The target was a (2Fe-2S) ferredoxin domain-containing protein from Rhodospirillales, possibly a single domain of a larger chain. The binding site was mostly helical and rich in acidic side chains, with some basic and nonpolar ones among them. The binder was a nanobody, numbered sequentially along its chain rather than by an antibody scheme. All structures and binding outcomes here were computed, not measured.

Target sequence: MPEDPPPFFDHHVFVCTNKGGCADEGSKKLAKHMKSQAKAMGLKRVRVNTTGCMGRCKFGPVFAVYPEGVWYSPQDRDDVEEILATHLRDGGRVERLMLPGRKR

Starting nanobody: QVQLQESGGGSVQAGGSLRLSCVASGSDSSIKYMDWYRQAPGKQRELVAGISSTMKKNYGDFVKGRFTISRDNAKNTVYLQMDSLKPEDTAVYYCAAAQRTPGGRFRRYWGHGTQVTVSS

The two are predicted to dock like this:
């Protein structure tokens, strides 16, 4: 099987800022906080980008972390800091914030 | 509510060593993360080192093996051994602790900081 190239970033976080959805729940402010705190923590190869709708706005705010493919709904700055420390720094997961996965 | 008390700061000549301590009190559960940050005048606060309750360690790139973080879970105390100090290490060093509150929320707490001054 062909081998995929390694990702450009260790963690690429996509934040839905769809108007009338995730943006109304403060996703832009939470994204800004994540960027600032990631810098303060010295996290390497962490990228935070805002996006339009990623198809899960009913769970908003929505933060999708790649390459792991883990989607979170942090509700405030403390939740964002937990994702940074537990997942991005330490390689764990914040299960209580995860969006439900695809039904089987 | 977690309260943090730093100690061990002071003045030292370049090449010297200091050992910082931080005691966390006011928690009825284990502290998940205990970290040291520093902030020099005109600069943003930056992580120096962090340690989890399971002893996983993280260091800022500028540390380059000069500092060692350790932790005593029984005492809720974190230590930072700082060797081969340089004038560039001059800053206020802050202890930070993170835990899950009884309500299930992740909460980070900060100490008041301790000054470290390294003379050339």
């Amino acid at each position: 099987m062909p081998e995929d190239p390694p990702p450009f970033f260790d963690h690429h976080v996509f934040v839905c800022t769809n108007k009338g959805g995730c943006a109304d729940e403060g996703s832009k402010k939470l994204a800004k906080h994540m960027k600032s705190q990631a810098k303060a923590m010295g996290l390497k190869r962490v990228r935070v980008n805002t996006t339009g709708c990623m198809g899960r706005c009913k769970f908003g705010p929505v933060f999708a972390v790649y390459p792991e493919g883990v989607w979170y709904s942090p509700q405030d700055r403390d939740d964002v800091e937990e994702i940074l420390a537990t997942h991005l720094r330490d390689g764990g997961r914040v299960e209580r914030l995860m969006l439900p996965g695809r039904k089987r | 509510q977690v309260q943090l008390q730093e100690s061990g700061g002071g003045s030292v000549q370049a090449g010297g060593s200091l050992r910082l301590s931080c005691v966390a009190s006011g928690s009825d559960s284990s502290i998940k993360y205990m970290d040291w940050y520093r902030q020099a005048p005109g600069k943003q606060r930056e992580l120096v080192a962090g340690i989890s309750s399971t002893m996983k360690k993280n260091y800022g790139d500028f540390v380059k093996g000069r500092f060692t973080i350790s932790r005593d879970n029984a005492k809720n105390t974190v230590y930072l051994q700082m060797d081969s100090l340089k004038p560039e290490d001059t800053a206020v060093y802050y202890c930070a602790a993170a835990q899950r509150t009884p309500g299930g929320r992740f909460r980070r707490y900060w100490g008041h900081g301790t000054q470290v001054t390294v003379s050339s």

Each design was made from the best design so far and compared with it. Throughout, edited residues belong to the binder, and the residues they touch belong to the target.

## Design 1

R100S + R107K changed CDR3. Arg100 had formed a salt bridge with Glu82 but lay near the like-charged Arg96, while Arg107 had paired with Asp78. The edits were predicted to be advantageous and were carried forward. Ser100 made no steady contact, Lys107 only grazed Asp78, and binder Gln44 gained a hydrogen bond to the backbone of target Ser36. Relief of repulsion may have helped, though neither edit was tested alone.

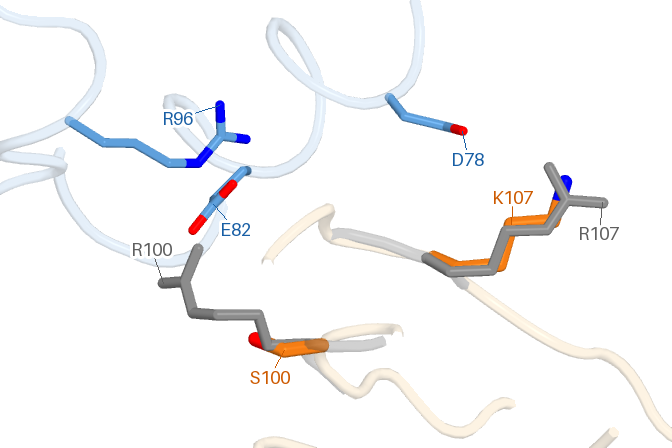
R100S + R107K near target Asp78, Glu82 and Arg96, with old side chains gray, new ones orange and target residues blue. Only one of the repeated predictions is pictured each time, with dashes for its possible hydrogen bonds; the discussion ignores those that don't recur across predictions.

## Design 2

D35V + F106L replaced CDR1's Asp35, which formed a salt bridge with Arg89, and CDR3's Phe106, which lay against Glu81 and Glu82. A large loss was predicted, with no reliable binding pose. Valine could not pair with Arg89, but either edit might have been responsible.

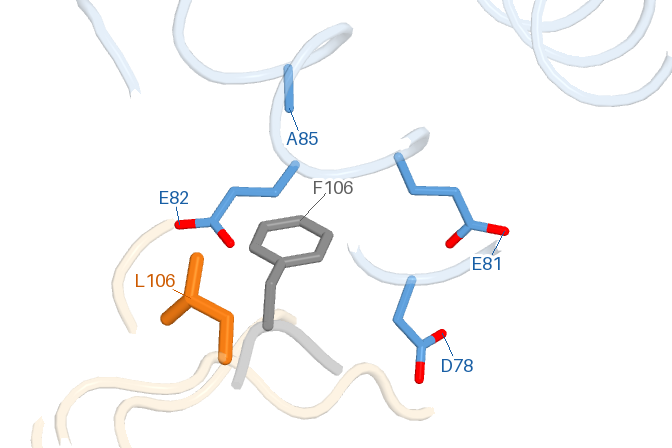
F106L overlaid on the earlier pose, near target Glu81 and Glu82.

## Design 3

Y33I + S52A altered CDR1 and CDR2. Tyr33 had rested on Ala85 and Asp90, hydrogen-bonding to the former's backbone and to the latter; Ser52 had no lasting contact. The pair was predicted to be highly damaging, and the model could not place the binder confidently. Losing the tyrosine's ring and hydroxyl was a plausible but unisolated cause.

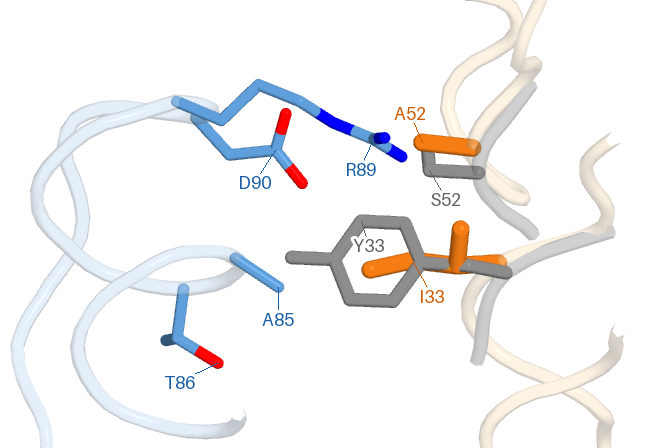
Y33I + S52A near target Ala85, Thr86, Arg89 and Asp90.

## Design 4

F106L alone exchanged the ring lying on Glu81 and Glu82 for a smaller, branched side chain. This design was predicted to bind far worse and had no dependable pose. With these neighbours, the binder may have relied on the ring's broad contact with the glutamates' carbon chains.

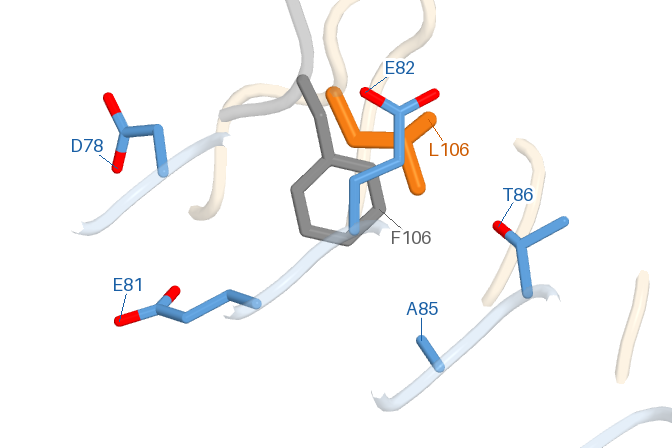
F106L overlaid on the earlier pose, near target Glu81, Glu82 and Ala85.

## Design 5

N58K changed a CDR2 asparagine that touched Arg89 and hydrogen-bonded to Asp90. It was predicted to impair binding. Lys58 still touched Arg89, but the bond to Asp90 disappeared, as did binder Gln44's bond to target Ser36. A short, neutral amide probably suited this spot between opposite charges better than a long cation.

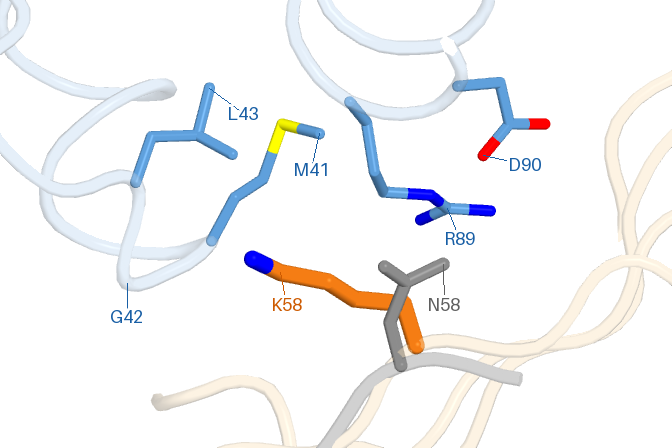
N58K near target Met41, Arg89 and Asp90.

## Design 6

Y33R + F106Y replaced the tyrosine bonded to Ala85 and Asp90 and added a hydroxyl to the ring on Glu81 and Glu82. The prediction was strongly deleterious, and the binder's placement became uncertain. Arginine could in principle pair with Asp90, but might have been repelled by nearby Arg89; the two edits' effects could not be separated.

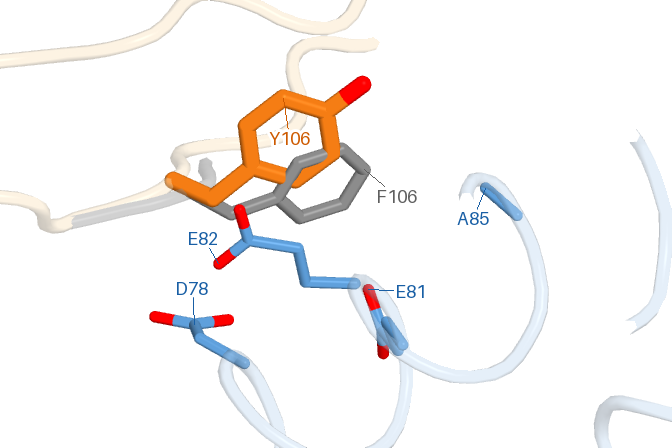
F106Y overlaid on the earlier pose, near target Glu81 and Glu82.

## Design 7

D35W put a bulky indole in place of the carboxylate paired with Arg89. Predicted binding was far worse, and no convincing pose emerged. Tryptophan can stack against arginine, but here that apparently could not replace the salt bridge.

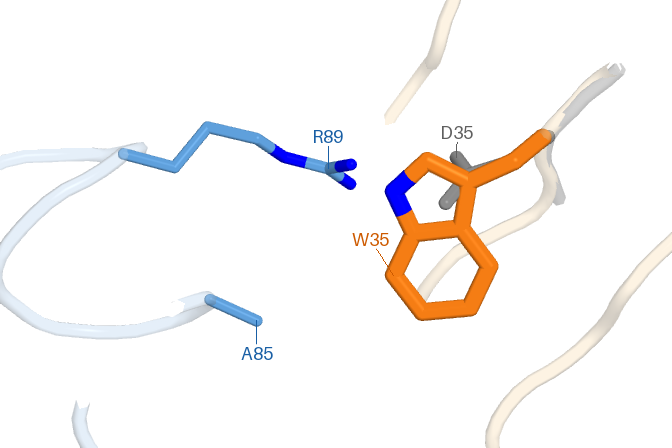
D35W overlaid on the earlier pose, near target Ala85 and Arg89.

## Design 8

F106V + R108G shrank two CDR3 residues. Phe106 had covered Glu81 and Glu82, while Arg108 had hydrogen-bonded to Gln37 and formed a salt bridge with Glu81. The result was a large predicted loss without a settled pose. Both edits removed side-chain support around Glu81, and glycine may also have loosened the loop.

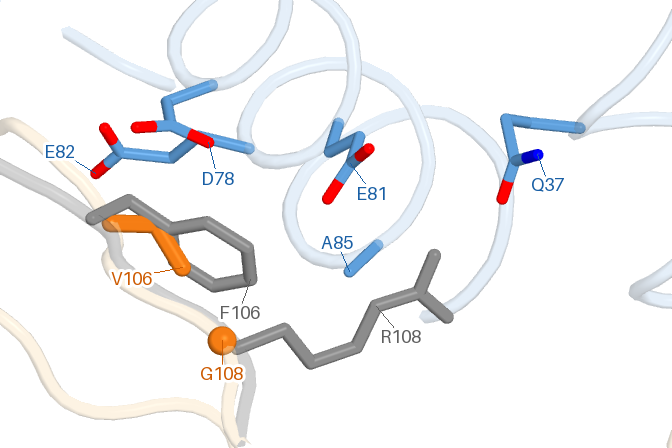
F106V + R108G overlaid on the earlier pose, near target Gln37, Glu81 and Glu82.

## Design 9

R108Y changed only the arginine linking Gln37 and Glu81. It was predicted to impair binding severely, leaving the complex poorly defined. Tyrosine can donate a hydrogen bond, but it lacks the positive charge that probably anchored the loop to Glu81.

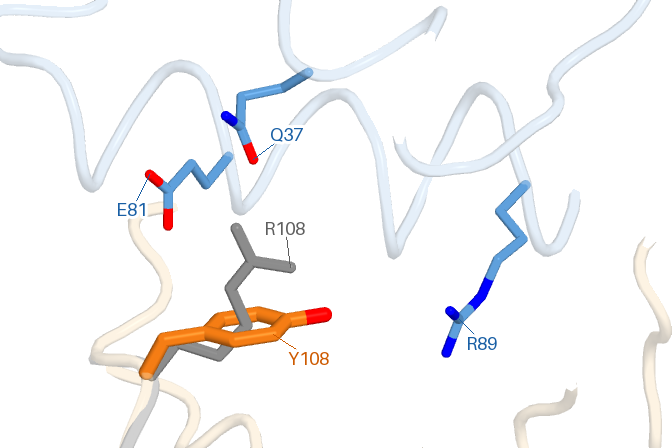
R108Y overlaid on the earlier pose, near target Gln37 and Glu81.

## Design 10

D35Y offered Arg89 a phenol instead of its aspartate partner. This was predicted to be very damaging, and no trustworthy pose was found. A hydroxyl on a large ring was evidently a poor substitute for a compact negative charge.

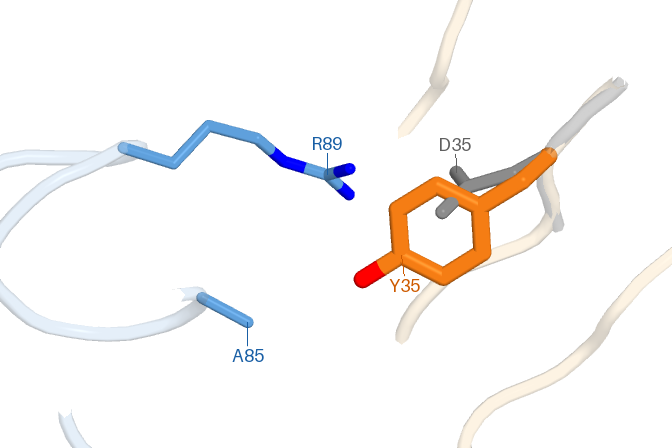
D35Y overlaid on the earlier pose, near target Ala85 and Arg89.

## Design 11

N58R + F106R placed arginines where Asn58 had met Arg89 and Asp90 and where Phe106 had met Glu81 and Glu82. The design was predicted to bind much worse and could not be positioned reliably. Nearby acids did not ensure a fit for added cations, and Arg58 may have been repelled by target Arg89.

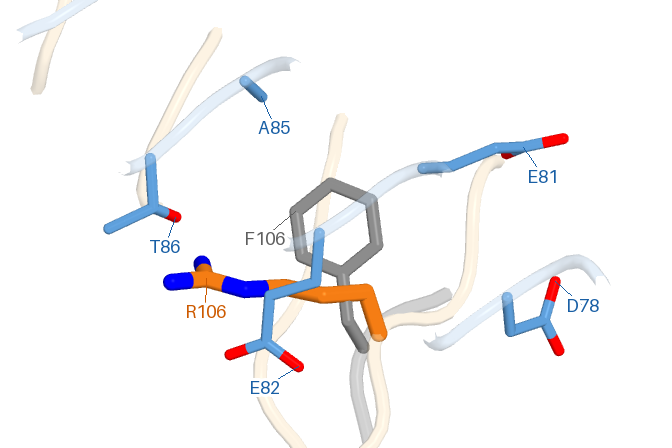
F106R overlaid on the earlier pose, near target Glu81 and Glu82.

## Design 12

N58E put an acid in place of the amide beside Arg89 and Asp90. A steep loss was predicted, with no well-defined pose. Glutamate could attract Arg89, but would likely repel Asp90 and could not donate a hydrogen bond to it. Both charges had now fared worse than asparagine.

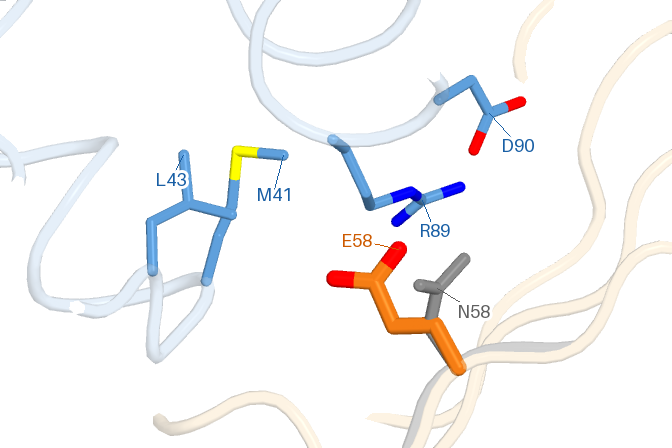
N58E overlaid on the earlier pose, near target Arg89 and Asp90.

## Design 13

N58S + F106I shortened the residue bonded to Asp90 and replaced the ring on Glu81 and Glu82. Together they were predicted to be highly deleterious, and the binding mode was unresolved. Serine may have fallen short of Asp90, or isoleucine may have fitted poorly.

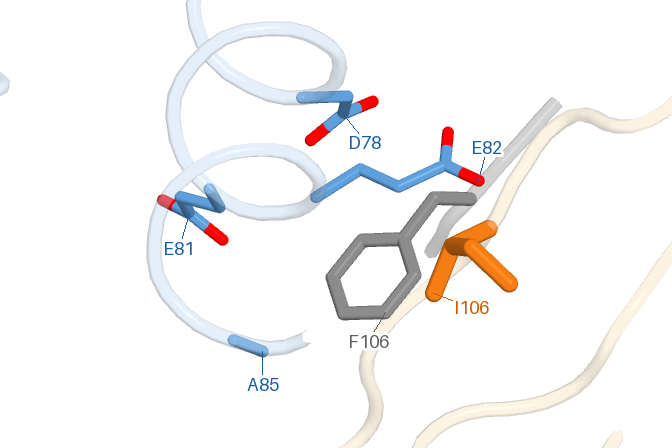
F106I overlaid on the earlier pose, near target Glu81 and Glu82.

## Design 14

K56L + F106A removed a CDR2 lysine that lay on Asp90 and hydrogen-bonded to its backbone, along with the ring on Glu81 and Glu82. Binding was predicted to suffer greatly, and no credible pose remained. Leucine's side chain could not hydrogen-bond and alanine offered little surface, so either could have contributed.

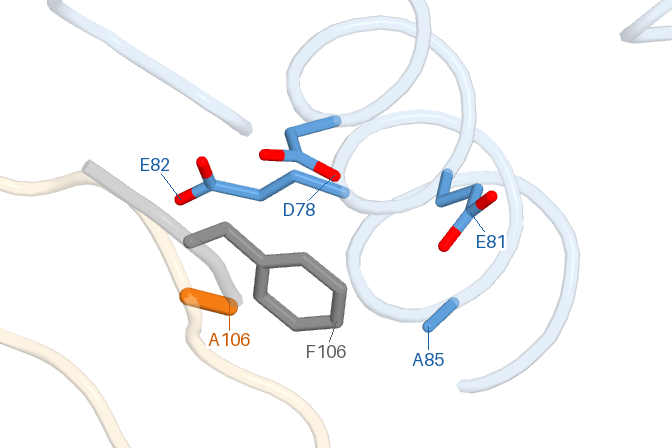
F106A near target Asp78, Glu81, Glu82 and Ala85.

## Design 15

D35F set a nonpolar ring where aspartate had paired with Arg89. It brought a large predicted loss and an uncertain pose. As with the other aromatics here, lost charge and added bulk were both plausible causes.

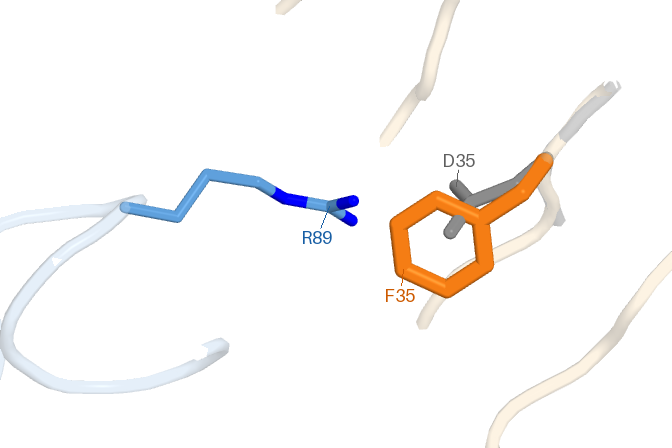
D35F overlaid on the earlier pose, near target Arg89.

## Design 16

A98F enlarged a CDR3 alanine that had no steady contact with the target. It was predicted to be beneficial, and this became the best design so far. Phe98 settled against Glu82 and Ala85, probably filling unused space.

The surrounding contacts shifted too. Binder Lys32 gained a hydrogen bond to target Thr86, binder Arg105 packed against target Arg96, and binder Phe106 gained a backbone hydrogen bond to target Glu82. Meanwhile, binder Lys56 lost its hydrogen bond and packing with target Asp90, and binder Asn58 stopped packing on target Arg89.

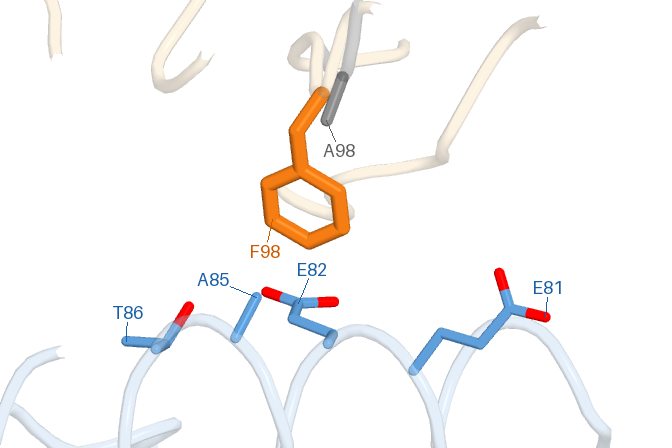
A98F near target Glu81, Glu82, Ala85 and Thr86.

## Design 17

D35E lengthened the acid paired with Arg89 by one methylene. Even this was predicted to be severely damaging, with no reliable pose. Since the charge was retained, the salt bridge seemed to depend on aspartate's exact reach.

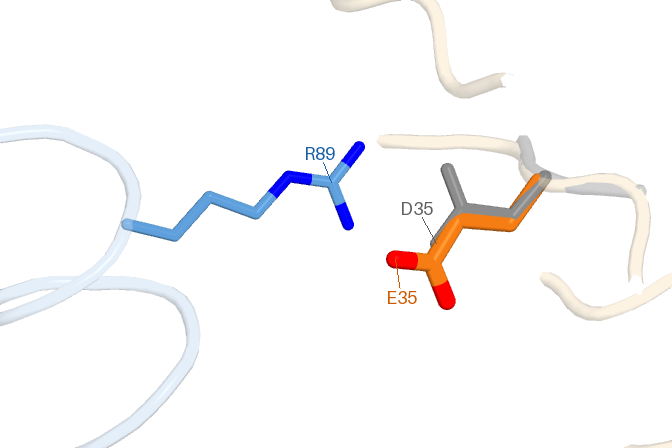
D35E overlaid on the earlier pose, near target Arg89.

## Design 18

F106L was applied with Phe98 now present; Phe106 had been packing on Glu82 and bonding to it through the backbone. The edit was predicted to improve binding greatly and was kept. Leu106 preserved both interactions. Binder Tyr33 gained packing on target Thr86, binder Arg108 packed on target Glu81, and binder Lys56 regained its bond to target Asp90's backbone. Lost were binder Lys32's bond to target Thr86, binder Tyr33's packing on target Arg89 and binder Phe98's packing on target Glu82.

The same edit had brought a large predicted loss in design 4, and only A98F distinguished the two backgrounds. Phe98 may have taken over the ring's role on this helix, letting the smaller leucine fit better beside it.

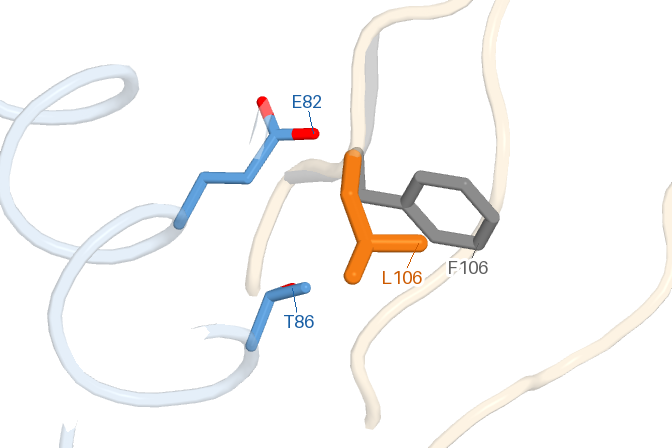
F106L near target Glu82 and Thr86.

## What the predictions favor

Design 18 was the best overall, carrying A98F + R100S + F106L + R107K. It had a confidently modelled interface and was predicted to bind far better than the starting nanobody.

Final nanobody: QVQLQESGGGSVQAGGSLRLSCVASGSDSSIKYMDWYRQAPGKQRELVAGISSTMKKNYGDFVKGRFTISRDNAKNTVYLQMDSLKPEDTAVYYCAAFQSTPGGRLKRYWGHGTQVTVSS

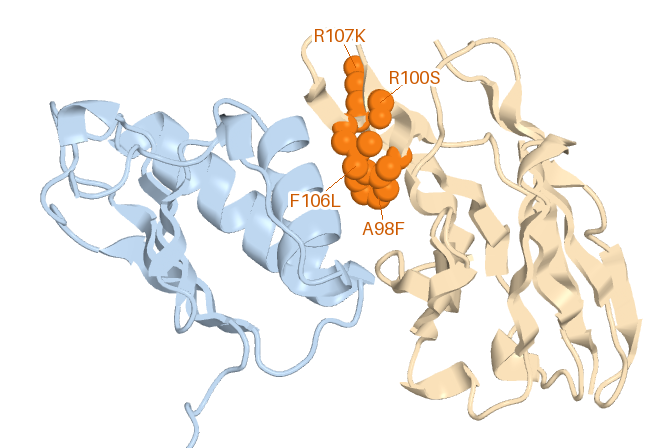
The final complex, with the target pale blue, the binder pale orange and side chains that differ from the start as orange spheres.

The predictions favored precise polar partners around target Arg89 and Asp90: a short acid at binder position 35 and a neutral amide at 58. Binder Tyr33 and Lys56 both hydrogen-bonded to Asp90 and looked worth keeping, though neither was edited alone. In CDR3, the predictions favored Arg108 against target Gln37 and Glu81, an aromatic ring at 98 over target Glu81 and Ala85, and, with that ring present, leucine at 106 on target Glu82.

Untested supporting contacts included binder Arg105 with target Asp76 and Asp79. In the framework, binder Tyr37 and Leu47 covered target Ala40 and Met41, and binder Asp61 paired with target Lys44.

The predictions argued against enlarging or neutralizing Asp35, charging position 58, replacing Arg108's cation, or shrinking Phe106 without a ring at 98. Salt bridges were not all equally valuable: those at binder positions 100 and 107 were given up together with a predicted gain.